Student: How does a small protein grip a surface where an exposed strand edge and nonpolar patches lie among charged side chains? It has to satisfy backbone hydrogen bonds and cover the oily spots without stranding a charge. The target here is a peptidase from Actinomycetes, and the design is a 68-residue minibinder.

Target: MATRAEAFDDLVADTAQRFRGVLGKRWAGIEFAVEDVPPSDPAGWEDAVPLARLWPAQGPLPARIVVYRRPIETIVRGGDHVELVHEVMVEQVALLLGVDPDEVDPDRR

Starting binder: SEPLLDIRGVRLYRVDRPNPRAIERFVEAMIKQYAKYAKENGVSDEELEDYKAFMYAYLEEIEKENAQ

Backbone model:
């Protein structure tokens, strides 16, 4: 039986696979990550606790899309988080590609 | 170092950093964020207290999970 943490990781991985086509050649240069909470940064948390974050590629380092588990779970208040995980990842992929989220979301075609 | 997972052809890093202070700070930040929203949007004191109760119950849930 998968733990809650493993189930969340599986969901993020499954969701990431859905963007393989739109990411194309960039797929190999992207890593995905799951963290429980975002870093405790006074500037970063003063307006809103983030649900996800894009760290752009830096020299030889790949781009990384981080999904924050605990903030997402509080938004859905114990409900199904599949759609919210999809939505936050669409936003990060769109940001990475510099396009409208509607252009990258497989469900909006 | 962060563990690397290969889940169905996706390179996924899972950062396992159990930090009780970070979890508590997260809960406090969510409450502060909602309290600001509540002030700006006319949310009742009762709704604000209900939100706080939810967040503290969630904190207990996280602590139980992390203790397993």
């Amino acid at each position: 039986m998968a733990t809650r943490a493993e189930a969340f990781d599986d969901l993020v991985a499954d969701t990431a696979q859905r963007f393989r086509g739109v990411l194309g050649k960039r797929w190999a240069g992207i890593e995905f990550a799951v963290e429980d909470v975002p870093p405790s940064d006074p500037a970063g948390w003063e307006d809103a606790v983030p649900l996800a974050r894009l760290w752009p590629a830096q020299g030889p380092l790949p781009a990384r899309i981080v999904v924050y588990r605990r903030p997402i779970e509080t938004i859905v208040r114990g409900g199904d988080h599949v759609e919210l995980v999809h939505e936050v990842m669409v936003e990060q992929v769109a940001l990475l590609l510099g396009v409208d989220p509607d252009e990258v979301d497989p469900d909006r075609r | 170092s962060e563990p690397l997972l290969d889940i169905r052809g996706v390179r996924l890093y899972r950062v396992d950093r159990p930090n009780p202070r970070a979890i508590e700070r997260f809960v406090e930040a969510m409450i502060k964020q909602y309290a600001k929203y509540a002030k700006e949007n006319g949310v009742s004191d009762e709704e604000l207290e209900d939100y706080k109760a939810f967040m503290y119950a969630y904190l207990e849930e996280i602590e139980k999970e992390n203790a397993q």

Tutor: The binder pairs its second strand with that edge and lays two helices on the neighboring surface. All structures and binding effects here are computed predictions, not measurements. Each variant is built on, and compared with, the best design so far, called the baseline.

Student: What comes of changing binder leucine 12 to phenylalanine and tyrosine 13 to methionine?

Tutor: On the pairing strand, Leu12 touches target Asp9, Val12 and Val34, while Tyr13 contacts target Glu31, Ala33 and Arg64 and makes backbone bonds to Phe32 and Val34. The calculation disfavors the variant. Phenylalanine adds contacts, but methionine keeps only the Phe32 bond, suggesting poorer strand pairing.

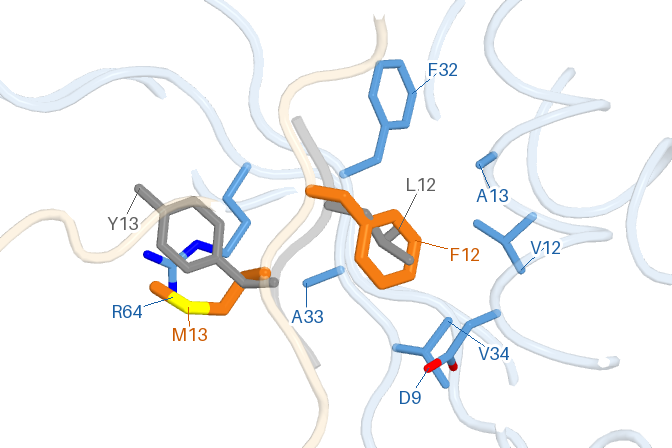
Leucine 12 to phenylalanine and tyrosine 13 to methionine near target Phe32 and Val34, with old side chains gray, new ones orange and target residues blue. Throughout, dashed lines are the polar contacts of just the one model drawn; a bond that most other predictions lack is treated as absent in the text.

Student: And isoleucine 23 to valine with phenylalanine 26 to tyrosine?

Tutor: In the first helix, Ile23 grazes target Val37, and Phe26 nestles among target Val37, Trp45, Val49, Arg70, Pro71 and Thr74. The predicted effect is strongly negative. No reliable binding arrangement emerges, perhaps because burying tyrosine's hydroxyl is costly.

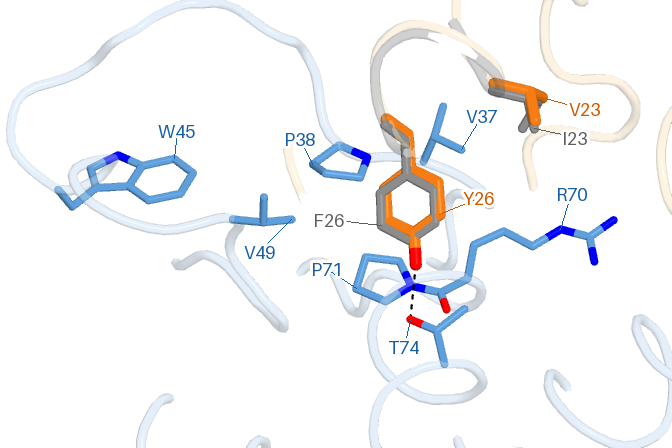
Phenylalanine 26 to tyrosine and isoleucine 23 to valine, with target Val37, Trp45 and Pro71.

Student: What about valine 10 to leucine and valine 15 to alanine?

Tutor: Val10, on the pairing strand, meets target Ala13, Ala16, Gln17, Trp27 and Phe32. Val15, just beyond, touches target Glu35 and bonds to Val34's backbone. This variant is superior by the score and becomes the baseline. Leucine keeps those partners except Ala16 and may fill the patch better, while alanine preserves both interactions. Contacts also shift elsewhere, and neither substitution can claim sole credit.

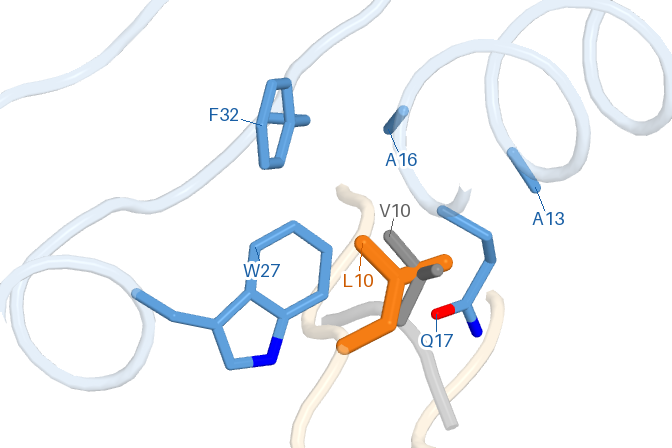
Valine 10 to leucine beside target Ala13, Trp27 and Phe32.

Student: Suppose we change alanine 15 to valine and phenylalanine 26 to tryptophan?

Tutor: Ala15 holds target Val34 and Glu35, and Phe26 occupies its pocket. The pair is strongly disfavored by the calculation. Valine keeps alanine's contacts, whereas tryptophan trades target Val49 for Pro38, so the larger ring may fit poorly.

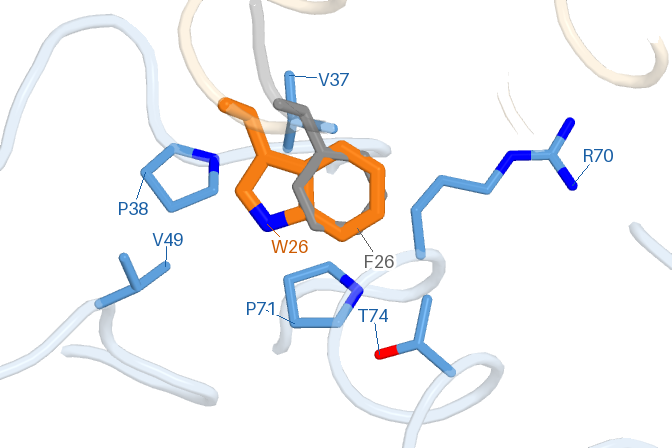
Phenylalanine 26 to tryptophan among target Pro38, Val49 and Thr74.

Student: How do glycine 9 to serine and arginine 11 to isoleucine fare?

Tutor: Loop residue Gly9 makes a backbone hydrogen bond with target Trp27, and Arg11 pairs with target Phe32. The result is inferior by the score. Isoleucine retains the pairing and touches target Glu31, but serine loses the Trp27 bond. Possibly the turn benefits from glycine's flexibility.

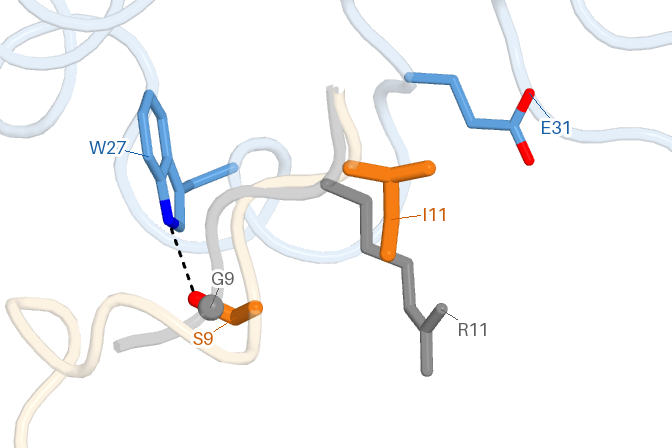
Arginine 11 to isoleucine and glycine 9 to serine near target Trp27 and Glu31.

Student: Arginine 8 to glutamate, with phenylalanine 54 to glutamate?

Tutor: Arg8, in that loop, has a backbone hydrogen bond with target Arg20. Phe54, in the second helix, covers target Thr74 and Arg77. The predicted effect is negative. Glu8 forms a salt bridge with target Arg20, but binder positions 54 and 58 lose packing, which probably outweighs it.

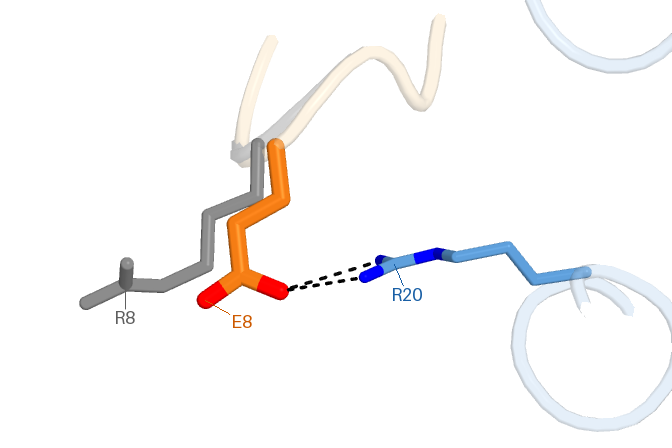
Arginine 8 to glutamate beside target Arg20.

Student: What follows from isoleucine 7 to valine and leucine 12 to tyrosine?

Tutor: Ile7, on the first strand, brushes target Gln17, and Leu12 now lies against target Asp9, Ala13, Phe32 and Ala33. These substitutions are disfavored by the calculation. Tyrosine hydrogen-bonds to Asp9, yet binder Leu10 loses target Gln17, hinting that the ring disturbs nearby packing.

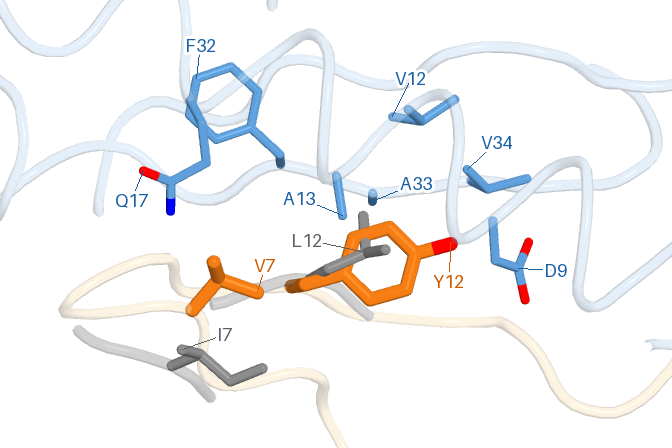
Leucine 12 to tyrosine and isoleucine 7 to valine, with target Asp9, Gln17 and Phe32.

Student: And tyrosine 51 to phenylalanine plus methionine 55 to glutamine?

Tutor: From the second helix, Tyr51 rests on target Arg77 and Met55 on target Thr74. By the score this is far inferior, and the binder's placement becomes uncertain. Glutamine is about as long as methionine, but its polar amide may be unsuited to this packing role. The lost hydroxyl could also matter.

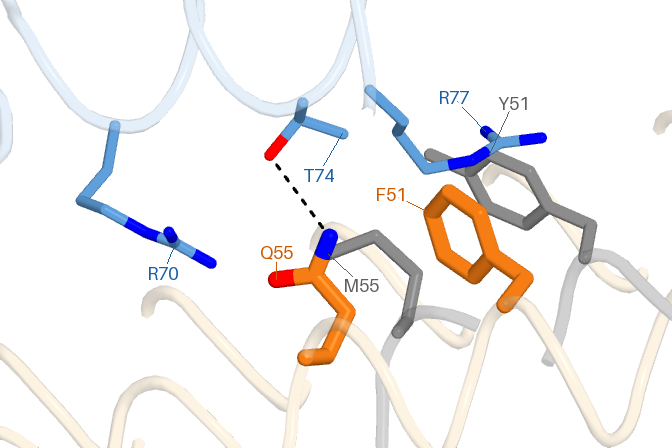
Tyrosine 51 to phenylalanine and methionine 55 to glutamine near target Thr74 and Arg77.

Student: What of methionine 30 to asparagine and methionine 55 to asparagine?

Tutor: Met30, in the first helix, touches target Val49, and Met55 touches target Thr74. The calculation strongly disfavors this, giving no dependable complex. Short polar side chains probably cannot replace methionine's nonpolar reach, whether toward the target or between the binder's helices.

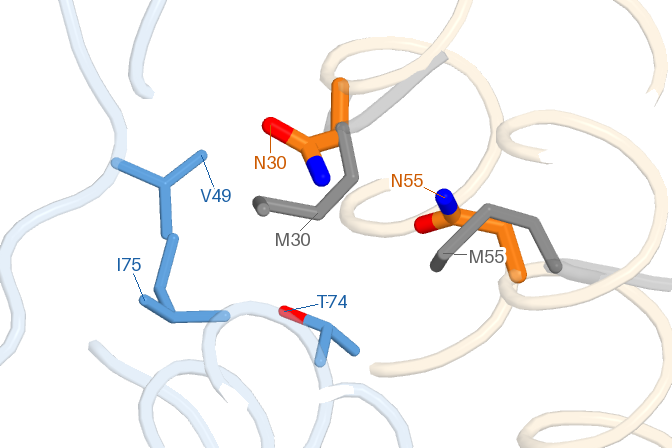
Methionine 30 to asparagine and methionine 55 to asparagine, laid onto the baseline's pose beside target Val49 and Thr74.

Student: How about phenylalanine 54 to alanine and tyrosine 58 to aspartate?

Tutor: Phe54 covers target Thr74 and Arg77. Tyr58, a turn along, lies on target Arg70, Glu73 and Thr74, hydrogen-bonding to the first two. Here the predicted effect is negative. Aspartate gains a salt bridge with Arg77, apparently too little to replace two aromatic surfaces.

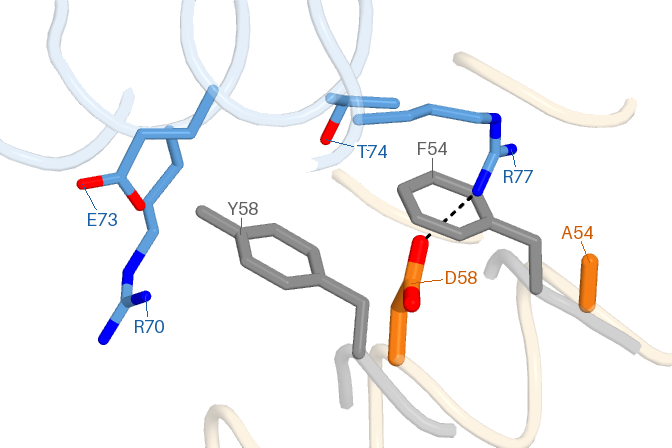
Tyrosine 58 to aspartate and phenylalanine 54 to alanine facing target Arg70, Glu73, Thr74 and Arg77.

Student: Leucine 4 to glutamate, together with glutamate 61 to arginine?

Tutor: Leu4, on the first strand, contacts target Asp9, while Glu61, in the second helix, skims target Arg4. The variant is far inferior by the score and has no trustworthy placement. Each substitution puts like charges near one another, so repulsion is a plausible cause.

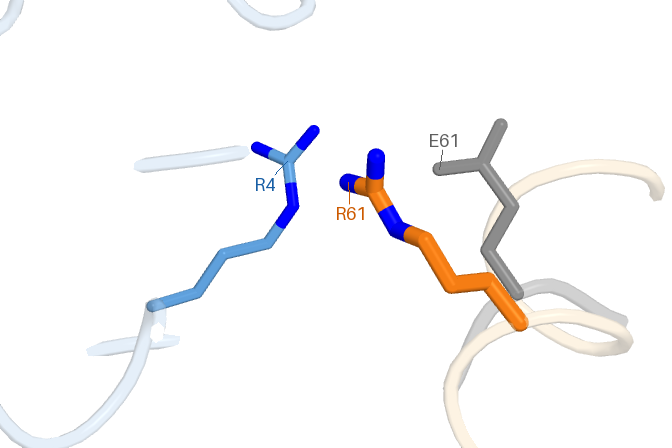
Glutamate 61 to arginine near target Arg4.

Student: What happens with arginine 17 to lysine and lysine 36 to arginine?

Tutor: Loop residue Arg17 only grazes target Asp36, and Lys36, in the first helix, has no consistent partner. The calculation favors the pair, which joins Leu10 and Ala15 in the baseline. Arg36 lies against target Asp47 and hydrogen-bonds to the backbones of Glu46 and Asp47. Its broad guanidinium group is the likely help, although Lys17, still peripheral, is not tested separately.

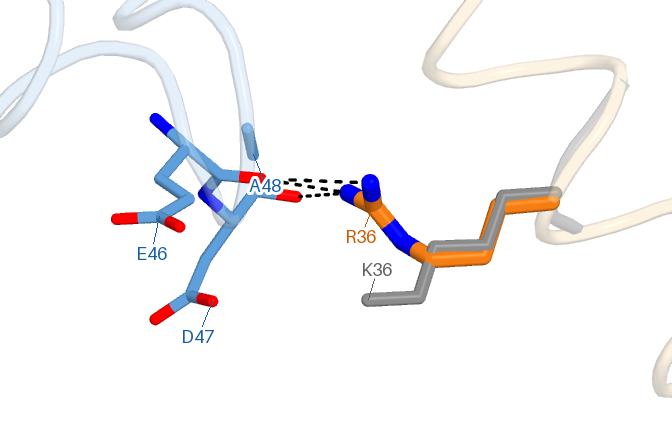
Lysine 36 to arginine beside target Glu46, Asp47 and Ala48.

Student: And arginine 11 to asparagine with methionine 55 to glutamine?

Tutor: Besides its strand pairing, Arg11 now forms a salt bridge with target Glu31 and bonds to the backbone of target Ala28. Met55 still meets target Thr74. The predicted effect is sharply negative, with no well-defined complex. Asparagine may fall short of arginine's partners, but Gln55 is also suspect.

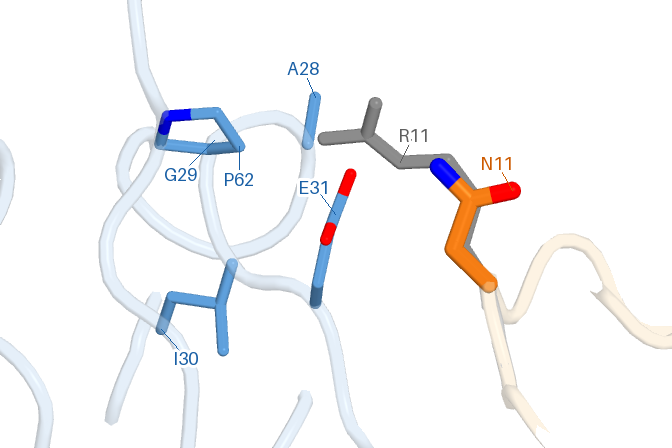
Arginine 11 to asparagine near target Ala28 and Glu31.

Student: Tyrosine 34 to glutamate and asparagine 66 to alanine?

Tutor: These helical residues lightly touch target Arg77 and Arg70, respectively. The variant is inferior by the score. Neither replacement keeps a regular contact, but such small losses do not really explain the result.

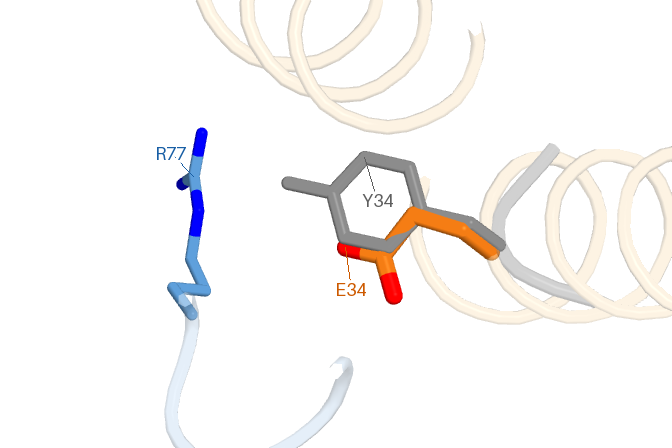
Tyrosine 34 to glutamate beside target Arg77.

Student: What does methionine 55 to glutamine do alongside lysine 64 to arginine?

Tutor: Met55 sits on target Thr74, while Lys64, farther along the helix, has no lasting target contact. This is heavily disfavored by the calculation, and the binding arrangement is again uncertain. With so mild a companion substitution, suspicion falls on losing methionine, though it is never replaced alone.

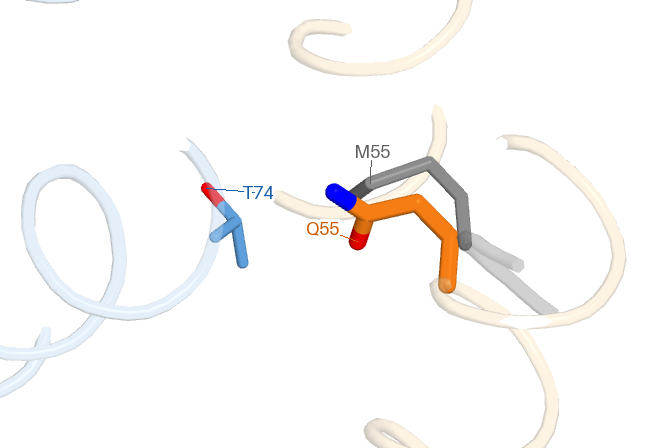
Methionine 55 to glutamine against target Thr74.

Student: How do arginine 14 to tyrosine and glutamate 61 to aspartate compare with the baseline?

Tutor: Arg14, on the pairing strand, bridges target Asp9 and Asp36 and touches Val34, though it lies near the target's like-charged Arg69. Glu61 skims target Arg4. They are inferior by the score. Asp61 gains a salt bridge with Arg4, but tyrosine merely rests on Asp9, so losing arginine's charge pairs probably costs more.

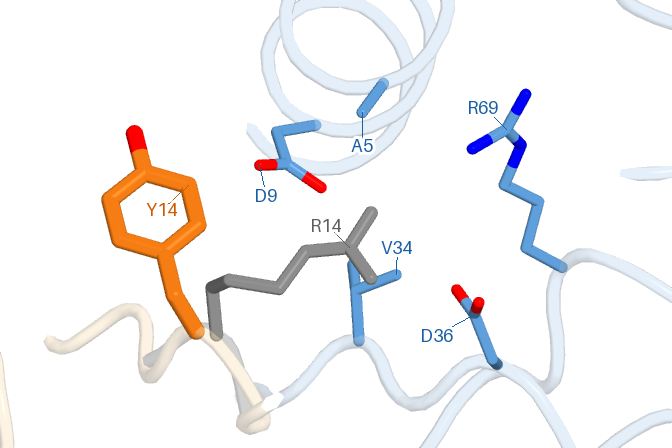
Arginine 14 to tyrosine among target Asp9, Asp36 and Arg69.

Student: What about glycine 9 to tryptophan and leucine 12 to glycine?

Tutor: Gly9 now just brushes target Trp27, and Leu12 contacts target Ala13, Phe32 and Ala33. A large negative effect is predicted. The binder shifts, tryptophan meets target Glu31, and Gly12 holds nothing steadily. Glycine likely leaves a gap and loosens the strand, while tryptophan may strain the turn.

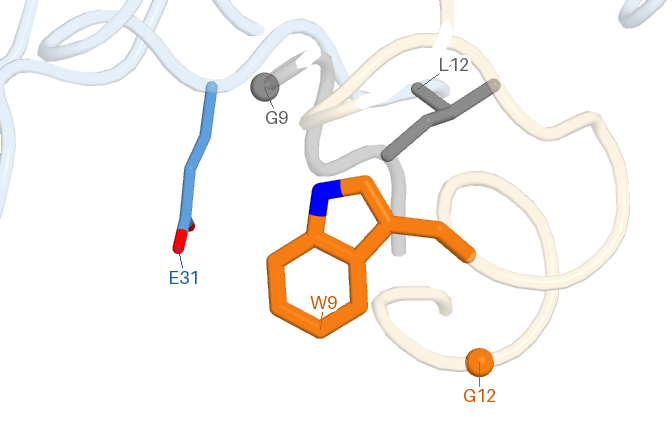
Leucine 12 to glycine and glycine 9 to tryptophan near target Glu31, with the old binder laid onto the new pose.

Student: And leucine 12 to valine with arginine 14 to asparagine?

Tutor: Leu12 covers that same patch, and Arg14 bridges target Asp9 and Asp36. The calculation strongly disfavors the combination. Valine touches target Asp9, Ala13 and Val34, and asparagine hydrogen-bonds to Asp9, but both salt bridges vanish. Lost charge and altered packing may compound each other.

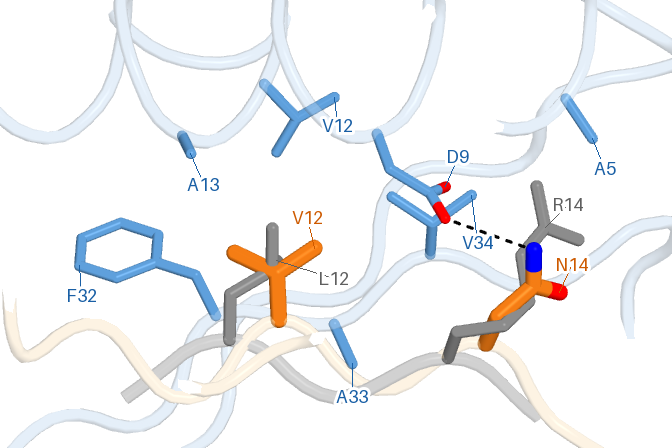
Leucine 12 to valine and arginine 14 to asparagine, with target Asp9, Ala13 and Val34.

Student: Which design comes out best overall?

Tutor: The one carrying valine 10 to leucine, valine 15 to alanine, arginine 17 to lysine and lysine 36 to arginine. It is superior to the start by the score, and its interface is confidently predicted.

Final binder: SEPLLDIRGLRLYRADKPNPRAIERFVEAMIKQYARYAKENGVSDEELEDYKAFMYAYLEEIEKENAQ

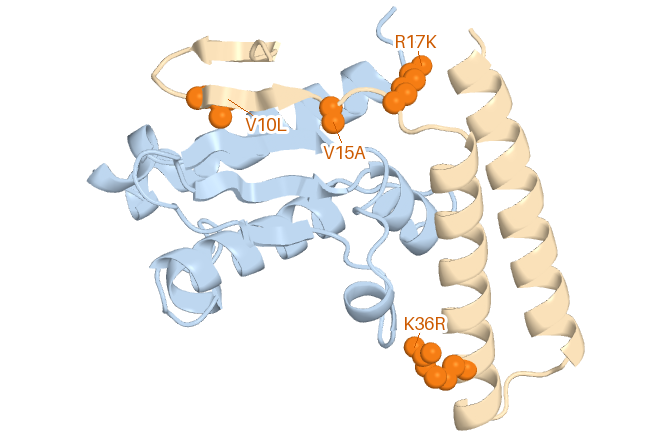
The final complex, with the target pale blue, the binder pale orange and side chains that differ from the start as orange spheres.

Student: So what does this target want from a binder?

Tutor: Since substitutions come in pairs, individual preferences are inferences. The predictions favor backbone pairing from binder positions 11, 13 and 15 to target Phe32 and Val34. Around it they favor leucines at binder positions 10 and 12, tyrosine at 13, glycine at 9, and arginine at 14 between the target's aspartates.

On the binder's helices, they favor phenylalanine at 26 in the largely nonpolar pocket, methionines at 30 and 55, aromatic rings at 54 and 58 over target Thr74, and arginine at 36 reaching the target's loop backbone.

They argue against a larger or hydroxyl-bearing ring at 26, an amide at 55, enlarging or shrinking Leu12, and placing like charges together. They also caution against giving up aromatic packing to gain a salt bridge.